Notebook: Nanobody Edits Against the Curlin Subunit CsgB

Target, curlin subunit CsgB from Photobacterium, numbered from the first residue shown: MKSYQKLIIPLFLSGISFNVLSGDLAYNELSKLSELQLDYDNISSVKQNGAYNSTATVVQENKYGGLGNTAKVKQSGSRNDAYIAQKGSGNKAYIDQNGDDNYAAVLEDGFDNTGVILQYGSNNKAAIIQKGSKNRGEIAQYGNDNKALIVQKSNVRYFKSDINQTGGQTHVIINGMNKSITVR
Starting nanobody, likewise numbered sequentially: QVQLVESGGGLAQAGGSLRLSCAASGRTFGIFEMAWFRQPPGKEREFVAAGIFRLGLTYYADSVKGRFTISRDNAKNTVYLQMNSLKPEDTAVYYCAADDTYGGSDPDEYKYWGQGTQVTVSS

In silico complex, binder last:
């Protein structure tokens, strides 16, 4: 399915363009893509620009008979790896990789979860895992060698978590699970 | 599906070392996390170590931290547990586990399991 977001993206970048809040631009792109969804079909868009040896895998299953899932991947640079797996209804995922040797995964199982990973630099690694409803996760990695994980698992309570990194940092947020983890 | 096969168990003296291997085969593309659990005689299964190798993250139970190391080789389908400074209380059946998402230290969160390998540490 083709999206008209390309015609609008430059205007939003000039309006929001220089903030550490680049997640607003990602939510804007996700919103516009989901506005094209007038039924229960899944929607995906993968855009690669100079993306040599980069891979994007999107697996979508519309469970439960609701609105379809929405996924978008943008890749610029080399050897980036993006993985989106969505099971359920109304889930939204956006991965934007700009640089080299980055890894990002968004795994959603449930309803109306939103996961956003933005990677600007090289050798950044991130994953968002959401099970339940209405969870919101955002990871923004600037610079190199960042590692991030957000886990949100809940059927009763939902979580909103953000990680912002500037280089050589490791951050882990686990919500709704046993948290006996020592990160090294 | 995914099959996990452990090897490298056996007898060791206290203070000694063993290295366990876990070979994964089948549809391994989707594996997100791999872990080691152990079941001591007469006790319930307990967490030992886990790795989210695509993120470069590893973590350990307090009882083995500093003595055990989880790692993966460059082939990507084999995970190791290097066990140093072994104690008699490390005696257990060691199990390899894997999952498509995050499992952490909770065995009920892991989808795939090996059949186990016995480690016996004598004083």
């Amino acid at each position: 399915m083709k999206s008209y977001q390309k015609l609008i993206i430059p205007l939003f970048l000039s309006g929001i363009s220089f903030n550490v809040l680049s997640g607003d631009l990602a939510y804007n792109e996700l919103s516009k893509l989901s506005e094209l969804q007038l039924d229960y079909d899944n929607i995906s868009s993968v855009k690669q620009n100079g993306a040599y040896n980069s891979t994007a895998t999107v697996v979508q299953e519309n469970k439960y008979g609701g609105l379809g899932n929405t996924a978008k991947v943008k890749q610029s640079g080399s050897r980036n790896d993006a993985y989106i797996a969505q099971k359920g209804s109304g889930n939204k995922a956006y991965i934007d990789q700009n640089g080299d040797d980055n890894y990002a995964a968004v795994l959603e199982d449930g309803f109306d979860n939103t996961g956003v990973i933005l990677q600007y630099g090289s050798n950044n690694k991130a994953a968002i895992i959401q099970k339940g409803s209405k969870n919101r996760g955002e990871i923004a990695q600037y610079g190199n060698d960042n590692k991030a994980l957000i886990v949100q698992k809940s059927n009763v309570r939902y979580f909103k978590s953000d990680i912002n990194q500037t280089g050589g940092q490791t951050h882990v947020i686990i919500n709704g699970m046993n948290k006996s983890i020592t990160v090294r | 599906q995914v099959q996990l096969v452990e090897s490298g168990g056996g007898l060791a003296q206290a203070g000694g070392s063993l290295r366990l291997s876990c070979a994964a085969s089948g549809r391994t593309f989707g594996i997100f996390e791999m872990a080691w659990f152990r079941q001591p005689p007469g006790k319930e299964r307990e967490f030992v170590a886990a790795g989210i190798f695509r993120l470069g993250l590893t973590y350990y139970a307090d009882s083995v931290k500093g003595r055990f190391t989880i790692s993966r080789d460059n082939a990507k389908n084999t995970v190791y547990l290097q066990m140093n400074s072994l104690k008699p209380e490390d005696t257990a059946v060691y199990y390899c586990a894997a999952d498509d998402t995050y499992g952490g230290s909770d065995p009920d969160e892991y989808k795939y399991w090996g059949q186990g390998t016995q480690v016996t540490v004598s004083s």

Every structure and every outcome below is computed: binding is judged from predicted models of the complex, and none of it is measured.

1. The parent is the starting nanobody, and the design carries I52F/L55V, both in CDR2. In the parent, Ile52 only grazes the target's Leu149, while Leu55 sits against Tyr103, Lys125, Ala126, Ala127 and Leu149. Assuming the binder acquires I52F/L55V, the complex with the target is predicted to be less stable. Phe52 now rests on Ile129 and Leu149, but Val55 keeps only Tyr103 and Lys125. In CDR3, Tyr102 loses Ile181 and Glu109 loses Met177. The shorter valine probably reaches less of the surface, though two edits together cannot show which one costs more. The parent stays.

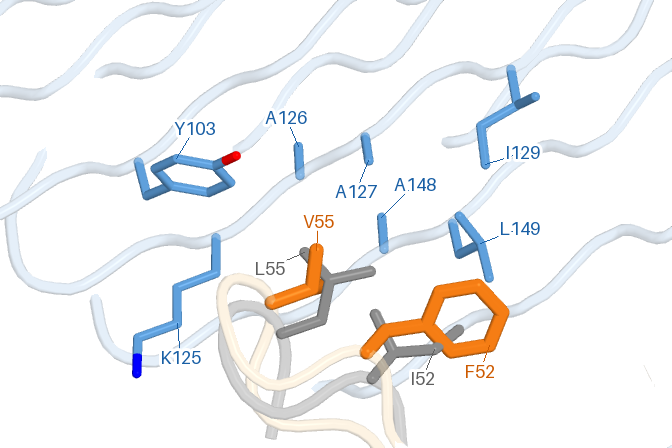
Close-up of I52F/L55V, with the old side chains in gray, the new ones in orange and the target's residues, including Tyr103, Ala127, Ile129 and Leu149, in blue. Each close-up shows one of several predicted models, with close polar atoms joined by dashes; the discussion ignores those that don't recur across predictions.

2. This design makes L55V alone, on the same parent. Leu55 again starts against the target's Tyr103, Lys125, Ala126, Ala127 and Leu149. L55V — predicted call: no difference. Val55 keeps Tyr103 and Lys125 and gives up the other three, while the binder's neighboring Leu57 picks up Leu149. That exchange may be why the shorter greasy side chain costs so little here. It also suggests that I52F accounts for much of the loss in the first design. The parent stays.

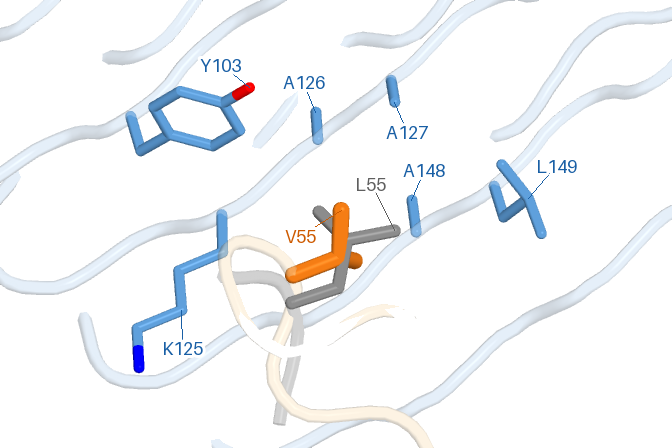
Close-up of L55V beside the target's Tyr103, Lys125, Ala126, Ala127 and Leu149.

3. The edits are G56W in CDR2 and Y102T in CDR3. Gly56 offers a backbone hydrogen bond to the target's Lys147. Tyr102 lies across Leu149, Val151, Ile174, Met177 and Ile181, with a backbone hydrogen bond to Lys153. Flagging G56W/Y102T — by prediction, much looser than the running best. Trp56 lies on Lys125 and the Lys147 bond is gone. Thr102 keeps Val151 and the Lys153 bond, and adds Ile129 and a hydrogen bond to Lys179, but it leaves the other four greasy residues. A small polar side chain likely covers that surface poorly, although the tryptophan may share the blame. The parent stays.

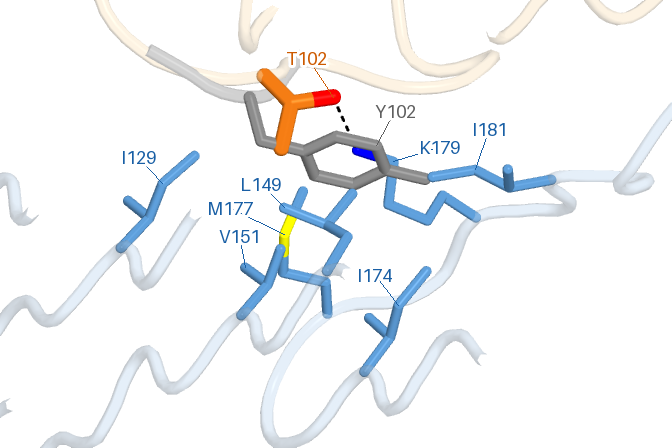
Close-up of Y102T beside the target's Leu149, Val151, Ile174, Met177, Lys179 and Ile181.

4. Now I52F is made alone. Ile52, in CDR2, has only slight contact with the target's Leu149. Against the target, I52F makes for a worse binder, as modelled. Phe52 does gain a firm contact with Leu149. Meanwhile the binder's Tyr102 lets go of Leu149 and Ile181 and takes up Ile129, and Thr101 leaves Ile129. One reading is that the bulky ring competes with Tyr102 for room at Leu149. The parent stays.

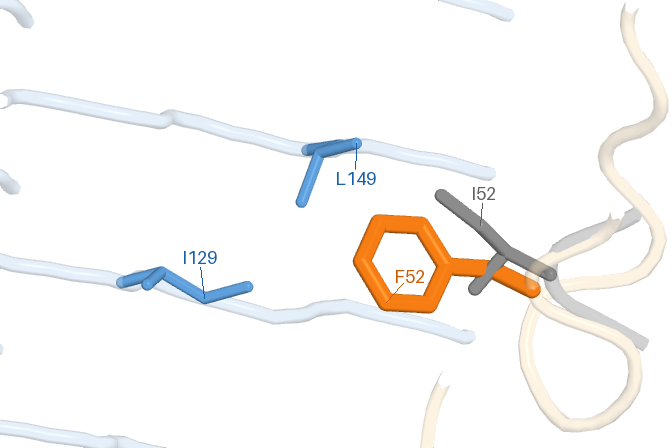
Close-up of I52F beside the target's Ile129 and Leu149.

5. The edits are G104L/S105G, neighbors in CDR3. Gly104 has no lasting contact with the target, and Ser105 comes only marginally near Ser180. Assuming the binder acquires G104L/S105G, the complex with the target is expected to be more stable. Leu104 settles among Val151, Ile174 and Met177, while Gly105 touches nothing steadily. Elsewhere Thr101 gains a hydrogen bond to Lys131, Leu57 reaches Val183, and the backbones of Thr58 and the target's Arg184 pair. Tyr102 gives up Leu149, Ile174 and its Lys153 bond. A greasy side chain placed on a greasy patch is the likely gain, but the two edits are not separated. Both carry forward in the new parent.

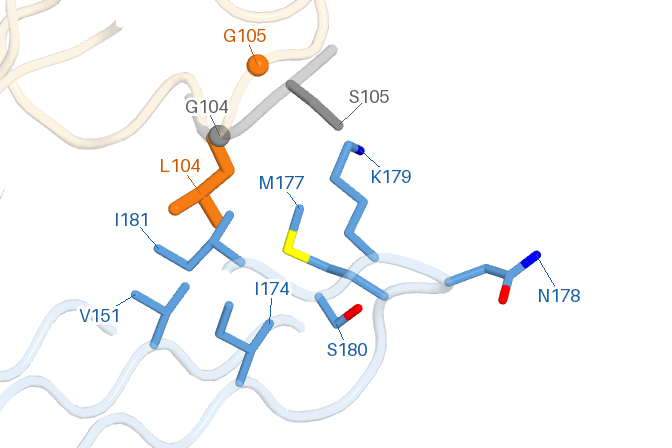
Close-up of G104L/S105G beside the target's Val151, Ile174, Met177, Lys179 and Ser180.

6. The edit is Y102F in CDR3, which removes one hydroxyl. In the current parent, Tyr102 touches the target's Ile129, Lys131, Val151 and Met177. Y102F — computed call: worse. Phe102 keeps all of these but Lys131, and adds Leu149, Ile174 and a backbone hydrogen bond to Lys153. The binder's Thr101, however, loses both its hydrogen bond to Lys131 and its packing there. The count of greasy contacts therefore does not explain the result; the missing polar hydroxyl, close to a charged lysine, may. The parent stays.

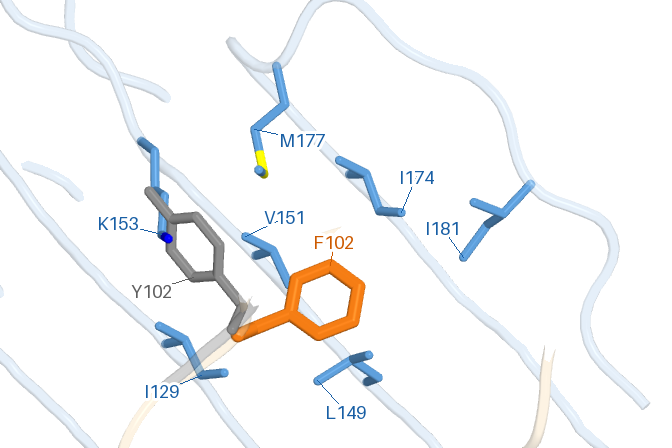
Close-up of Y102F beside the target's Ile129, Leu149, Val151, Lys153, Ile174 and Met177.

7. The edits are L55F/T58Q, both in CDR2. Leu55 covers the target's Tyr103, Lys125, Ala126, Ala127 and Leu149, and Thr58 pairs backbone to backbone with Arg184. Flagging L55F/T58Q — predicted to be much looser than the running best. The model does not settle on a trustworthy placement, so the new contacts cannot be read. Phenylalanine is bulkier than leucine and may not fit the same space, but glutamine arrives with it, and neither can be singled out. The parent stays.

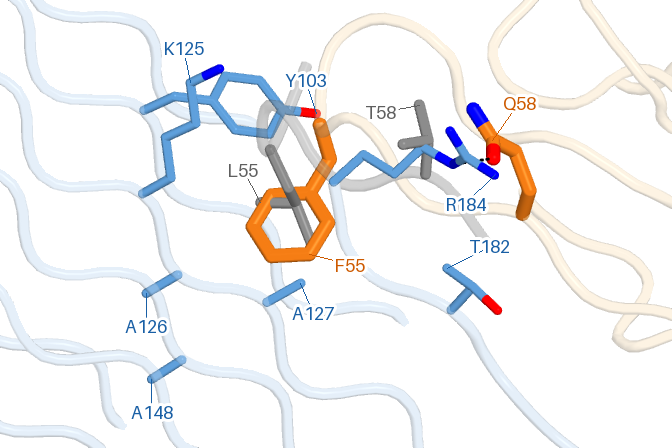
Close-up of L55F/T58Q beside the target's Tyr103, Lys125, Ala126, Ala127 and Arg184.

8. The edits are R54E/T58G in CDR2. Arg54 forms a salt bridge with the target's Asp81 and lies against Tyr103; Thr58 holds its backbone pairing with Arg184. Against the target, R54E/T58G makes for a much worse binder in the model. Glu54 keeps Tyr103 but cannot pair with Asp81, and Gly58 keeps the backbone pairing. The binder's Phe32, in CDR1, swings from Ala127 and Ile129 to Tyr83. Placing a negative charge near the negative Asp81 is a plausible cause, with the glycine's part unknown. The parent stays.

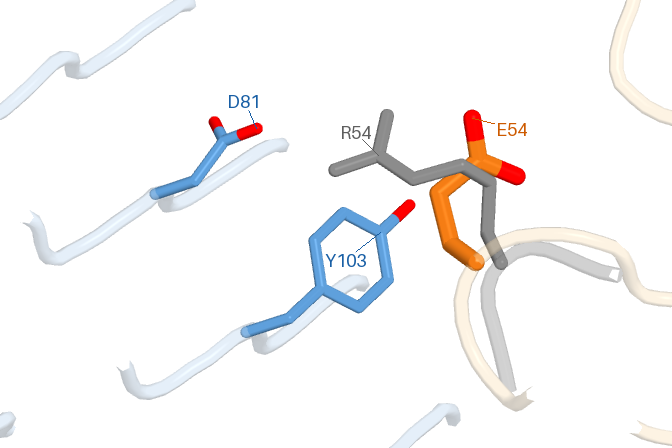
Close-up of R54E beside the target's Asp81 and Tyr103.

9. I52F returns, this time on the parent that carries Leu104 and Gly105. Ile52 again makes only light contact with the target's Leu149. Assuming the binder acquires I52F, the complex with the target is predicted to be more stable. Phe52 rests on Leu149, the binder's Phe32 adds Ala105, and no listed contact is lost. In this parent Tyr102 has already moved off Leu149, which may leave the larger ring free to use it. The same edit thus depends on its surroundings. I52F carries forward in the new parent.

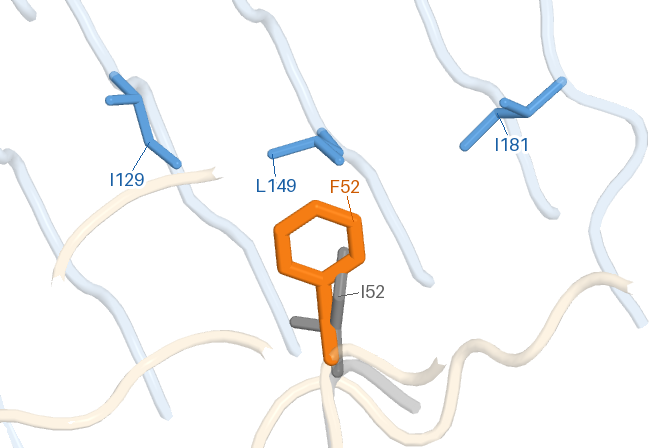
Close-up of I52F beside the target's Ile129, Leu149 and Ile181.

10. The edits are Y59P in CDR2 and D106Y in CDR3. Tyr59 lies on the target's Ile181, and Asp106 sits at the edge of Lys179. Y59P/D106Y — modelled call: far worse. Neither new residue holds a steady contact. Leu57 drops Lys147 and Val183, and Thr58 loses its backbone pairing with Arg184. The binder's Asp100 gains a salt bridge with the target's Lys87, but the binder's Lys111 comes close to that same positive charge. Losing the aromatic ring over Ile181 is a likely part of the cost, though the edits cannot be told apart. The parent stays.

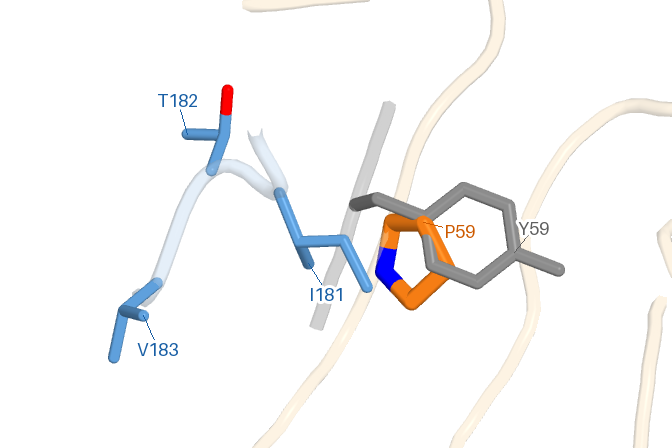
Close-up of Y59P beside the target's Ile181, Thr182 and Val183.

11. Y59I is tried alone. Tyr59 again starts on the target's Ile181. Flagging Y59I — much looser than the running best, by prediction. Ile59 still touches Ile181 and even adds Val183, and the binder's Tyr60 gains a backbone pairing with Thr182. The visible damage is in CDR1, where Phe32 leaves Ala105, Ala127 and Ile129 for Tyr83. Contacts at position 59 do not explain the size of the drop; isoleucine lacks tyrosine's flat ring and hydroxyl, and one or both may matter. The parent stays.

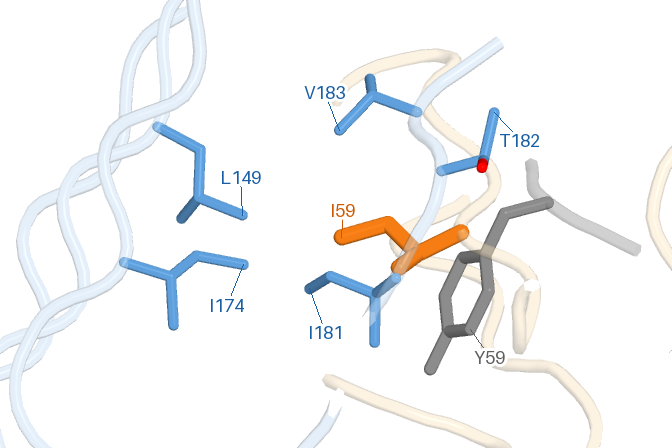
Close-up of Y59I beside the target's Ile181, Thr182 and Val183.

12. The edit is D100E in CDR3, which keeps the negative charge and lengthens the side chain by one carbon. Asp100 makes only passing contact with the target's Leu107. Against the target, D100E makes for an unchanged binder, as computed. Glu100 forms a salt bridge with Lys87, and the binder's Thr101 touches Leu107. A salt bridge may add little if both charges must give up water to form it. The parent stays.

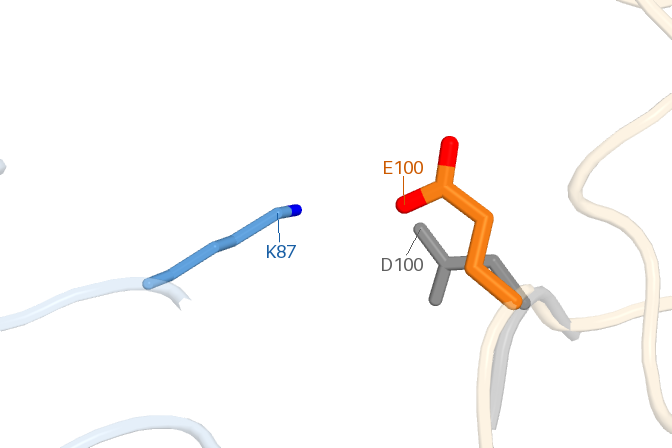
Close-up of D100E beside the target's Lys87.

13. The edit is L104M in CDR3. Leu104 lies against the target's Ile174, Met177, Lys179 and Ile181, with a backbone hydrogen bond to Lys179. Assuming the binder acquires L104M, the complex with the target is expected to be far less stable. Met104 keeps Ile174, Met177 and Ile181 but loses Lys179 altogether, including the backbone bond. Thr101 also leaves Ile129, while Glu109 gains a salt bridge with Lys131. Methionine is greasy too, but more flexible, and may hold this stretch of the loop less firmly. The parent stays.

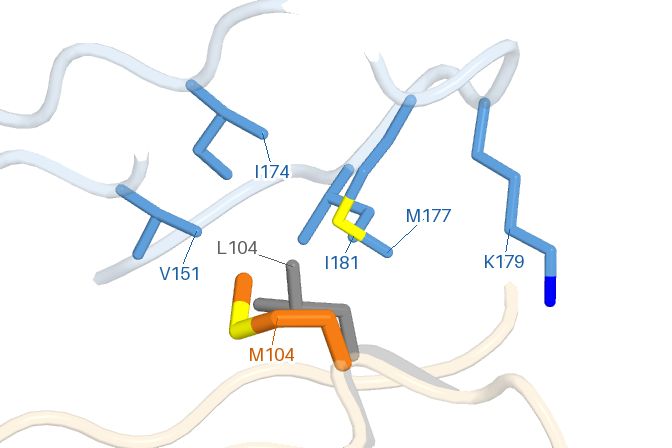
Close-up of L104M beside the target's Ile174, Met177, Lys179 and Ile181.

14. The edit is F29L in CDR1. Phe29 makes only a light contact with the target's Tyr83. F29L — predicted call: far worse. Leu29 has no steady contact, while the binder's Leu57 gains Leu149. So small a change in contacts does not account for so large a drop. The lost aromatic ring may matter in some way the contacts do not show. The parent stays.

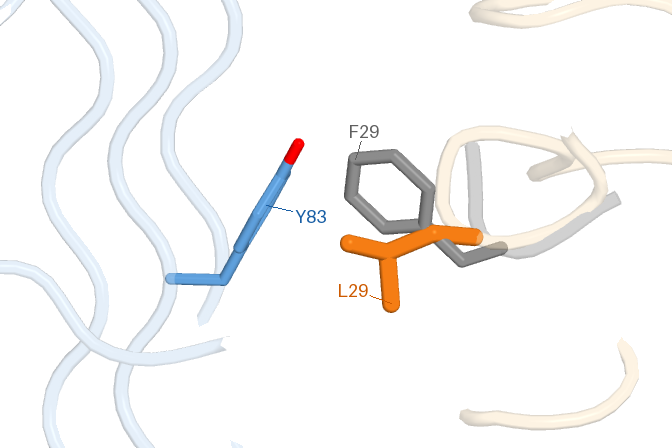
Close-up of F29L beside the target's Tyr83.

15. The edits are L55W in CDR2 and Y102E in CDR3. Leu55 covers the target's Tyr103, Lys125, Ala126, Ala127 and Leu149; Tyr102 touches Ile129, Lys131, Val151 and Met177. Flagging L55W/Y102E — probably much looser than the running best, on the model's evidence. No reliable placement emerges, so there are no new contacts to interpret. A charged glutamate among mostly greasy residues is a plausible problem, and so is the bulk of tryptophan; the pair leaves them unseparated. The parent stays.

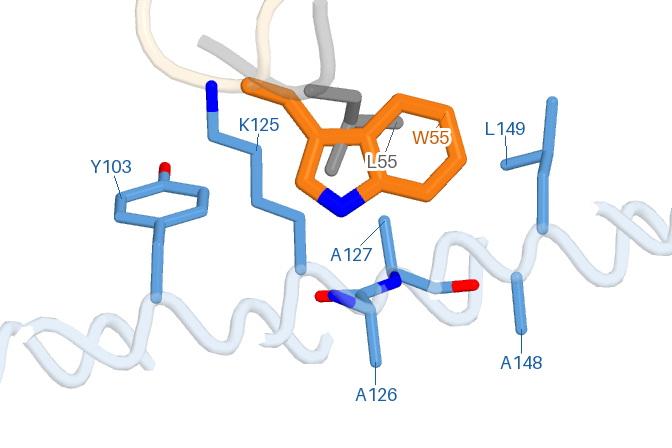
Close-up of L55W beside the target's Tyr103, Lys125, Ala126, Ala127 and Leu149.

16. The edit is L55I in CDR2. Leu55 starts from the same five target residues: Tyr103, Lys125, Ala126, Ala127 and Leu149. Against the target, L55I makes for a better binder, by prediction. Ile55 keeps all five. Leu57 adds Leu149 and Thr101 adds Leu107, while the salt bridge between the binder's Arg54 and Asp81 disappears. Isoleucine is as large and greasy as leucine but branches nearer the backbone, which may suit this spot slightly better. L55I carries forward in the new parent.

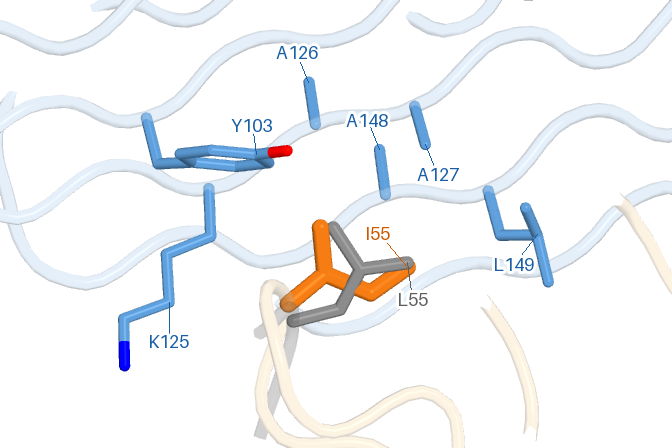
Close-up of L55I beside the target's Tyr103, Lys125, Ala126, Ala127 and Leu149.

17. The edits are F52A in CDR2 and G103E in CDR3. Phe52 rests on the target's Leu149, and Gly103 has slight contact with Lys179. Assuming the binder acquires F52A/G103E, the complex with the target is predicted to be far less stable. Ala52 reaches nothing steadily. Glu103 gains a salt bridge with Lys153, and Arg54 regains Asp81, yet Phe32 leaves Tyr103, Ala105 and Ala127 for Tyr83. Removing the large ring over Leu149 probably hurts, though the added charge may contribute. The parent stays.

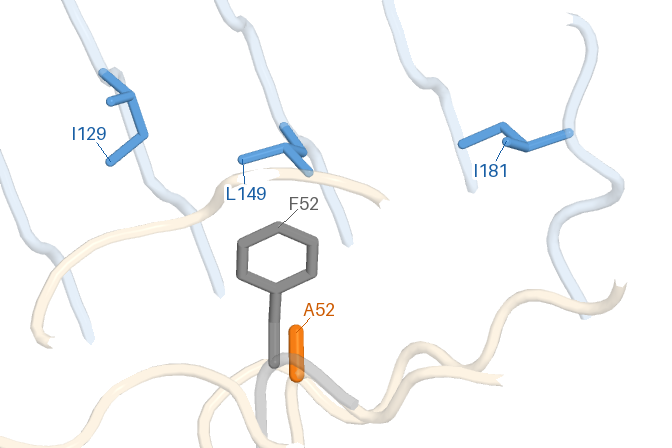
Close-up of F52A beside the target's Ile129, Leu149 and Ile181.

The best design is therefore the parent from the sixteenth entry, carrying I52F/L55I/G104L/S105G. It is predicted to bind far better than the starting nanobody, with a confidently modelled interface.

Final nanobody: QVQLVESGGGLAQAGGSLRLSCAASGRTFGIFEMAWFRQPPGKEREFVAAGFFRIGLTYYADSVKGRFTISRDNAKNTVYLQMNSLKPEDTAVYYCAADDTYGLGDPDEYKYWGQGTQVTVSS

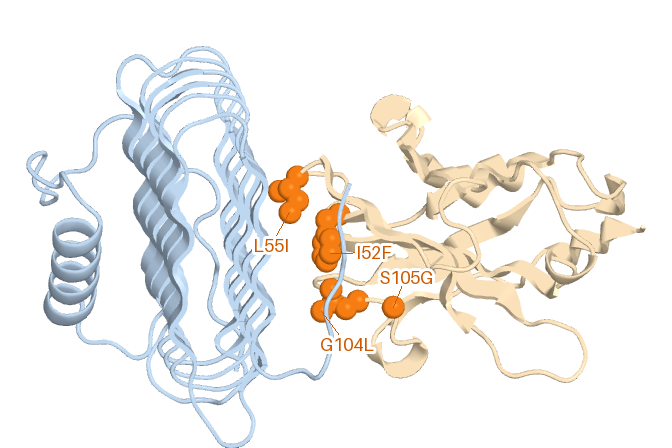
The whole final complex, with the target in pale blue, the binder in pale orange and the side chains that differ from the start as orange spheres.

What this target wants, as far as the predictions favor anything, is a greasy, well-shaped surface with a few polar anchors. In CDR2, position 55 favors a mid-sized branched side chain against Tyr103, Lys125, Ala126, Ala127 and Leu149: isoleucine does best, and valine matched leucine in the starting background. Phenylalanine and tryptophan are best avoided there, with the caution that each came with a second edit. Phenylalanine at 52 suits Leu149 once Leu104 and Gly105 are in place, but not before. Tyrosine at 59 should stay, since isoleucine alone is costly despite keeping contact with Ile181.

In CDR3, position 102 favors tyrosine: losing only the hydroxyl already hurts, and threonine and glutamate fared worse in paired edits. Position 104 favors leucine near Ile174, Met177 and Ile181, and methionine is a poor substitute. In CDR1, phenylalanine at 29 should stay, for reasons the contacts leave unclear. Phe32, never edited itself, fills a pocket around Ala105, Ala127 and Ile129 in the best design, and three much weaker designs show it turned toward Tyr83.

Charge deserves restraint. Glutamate at 54 is a risk beside Asp81, though its test was paired, and the best design does without the Arg54 salt bridge. New salt bridges to Lys87 or Lys153 brought no predicted gain, so filling the greasy surface comes first.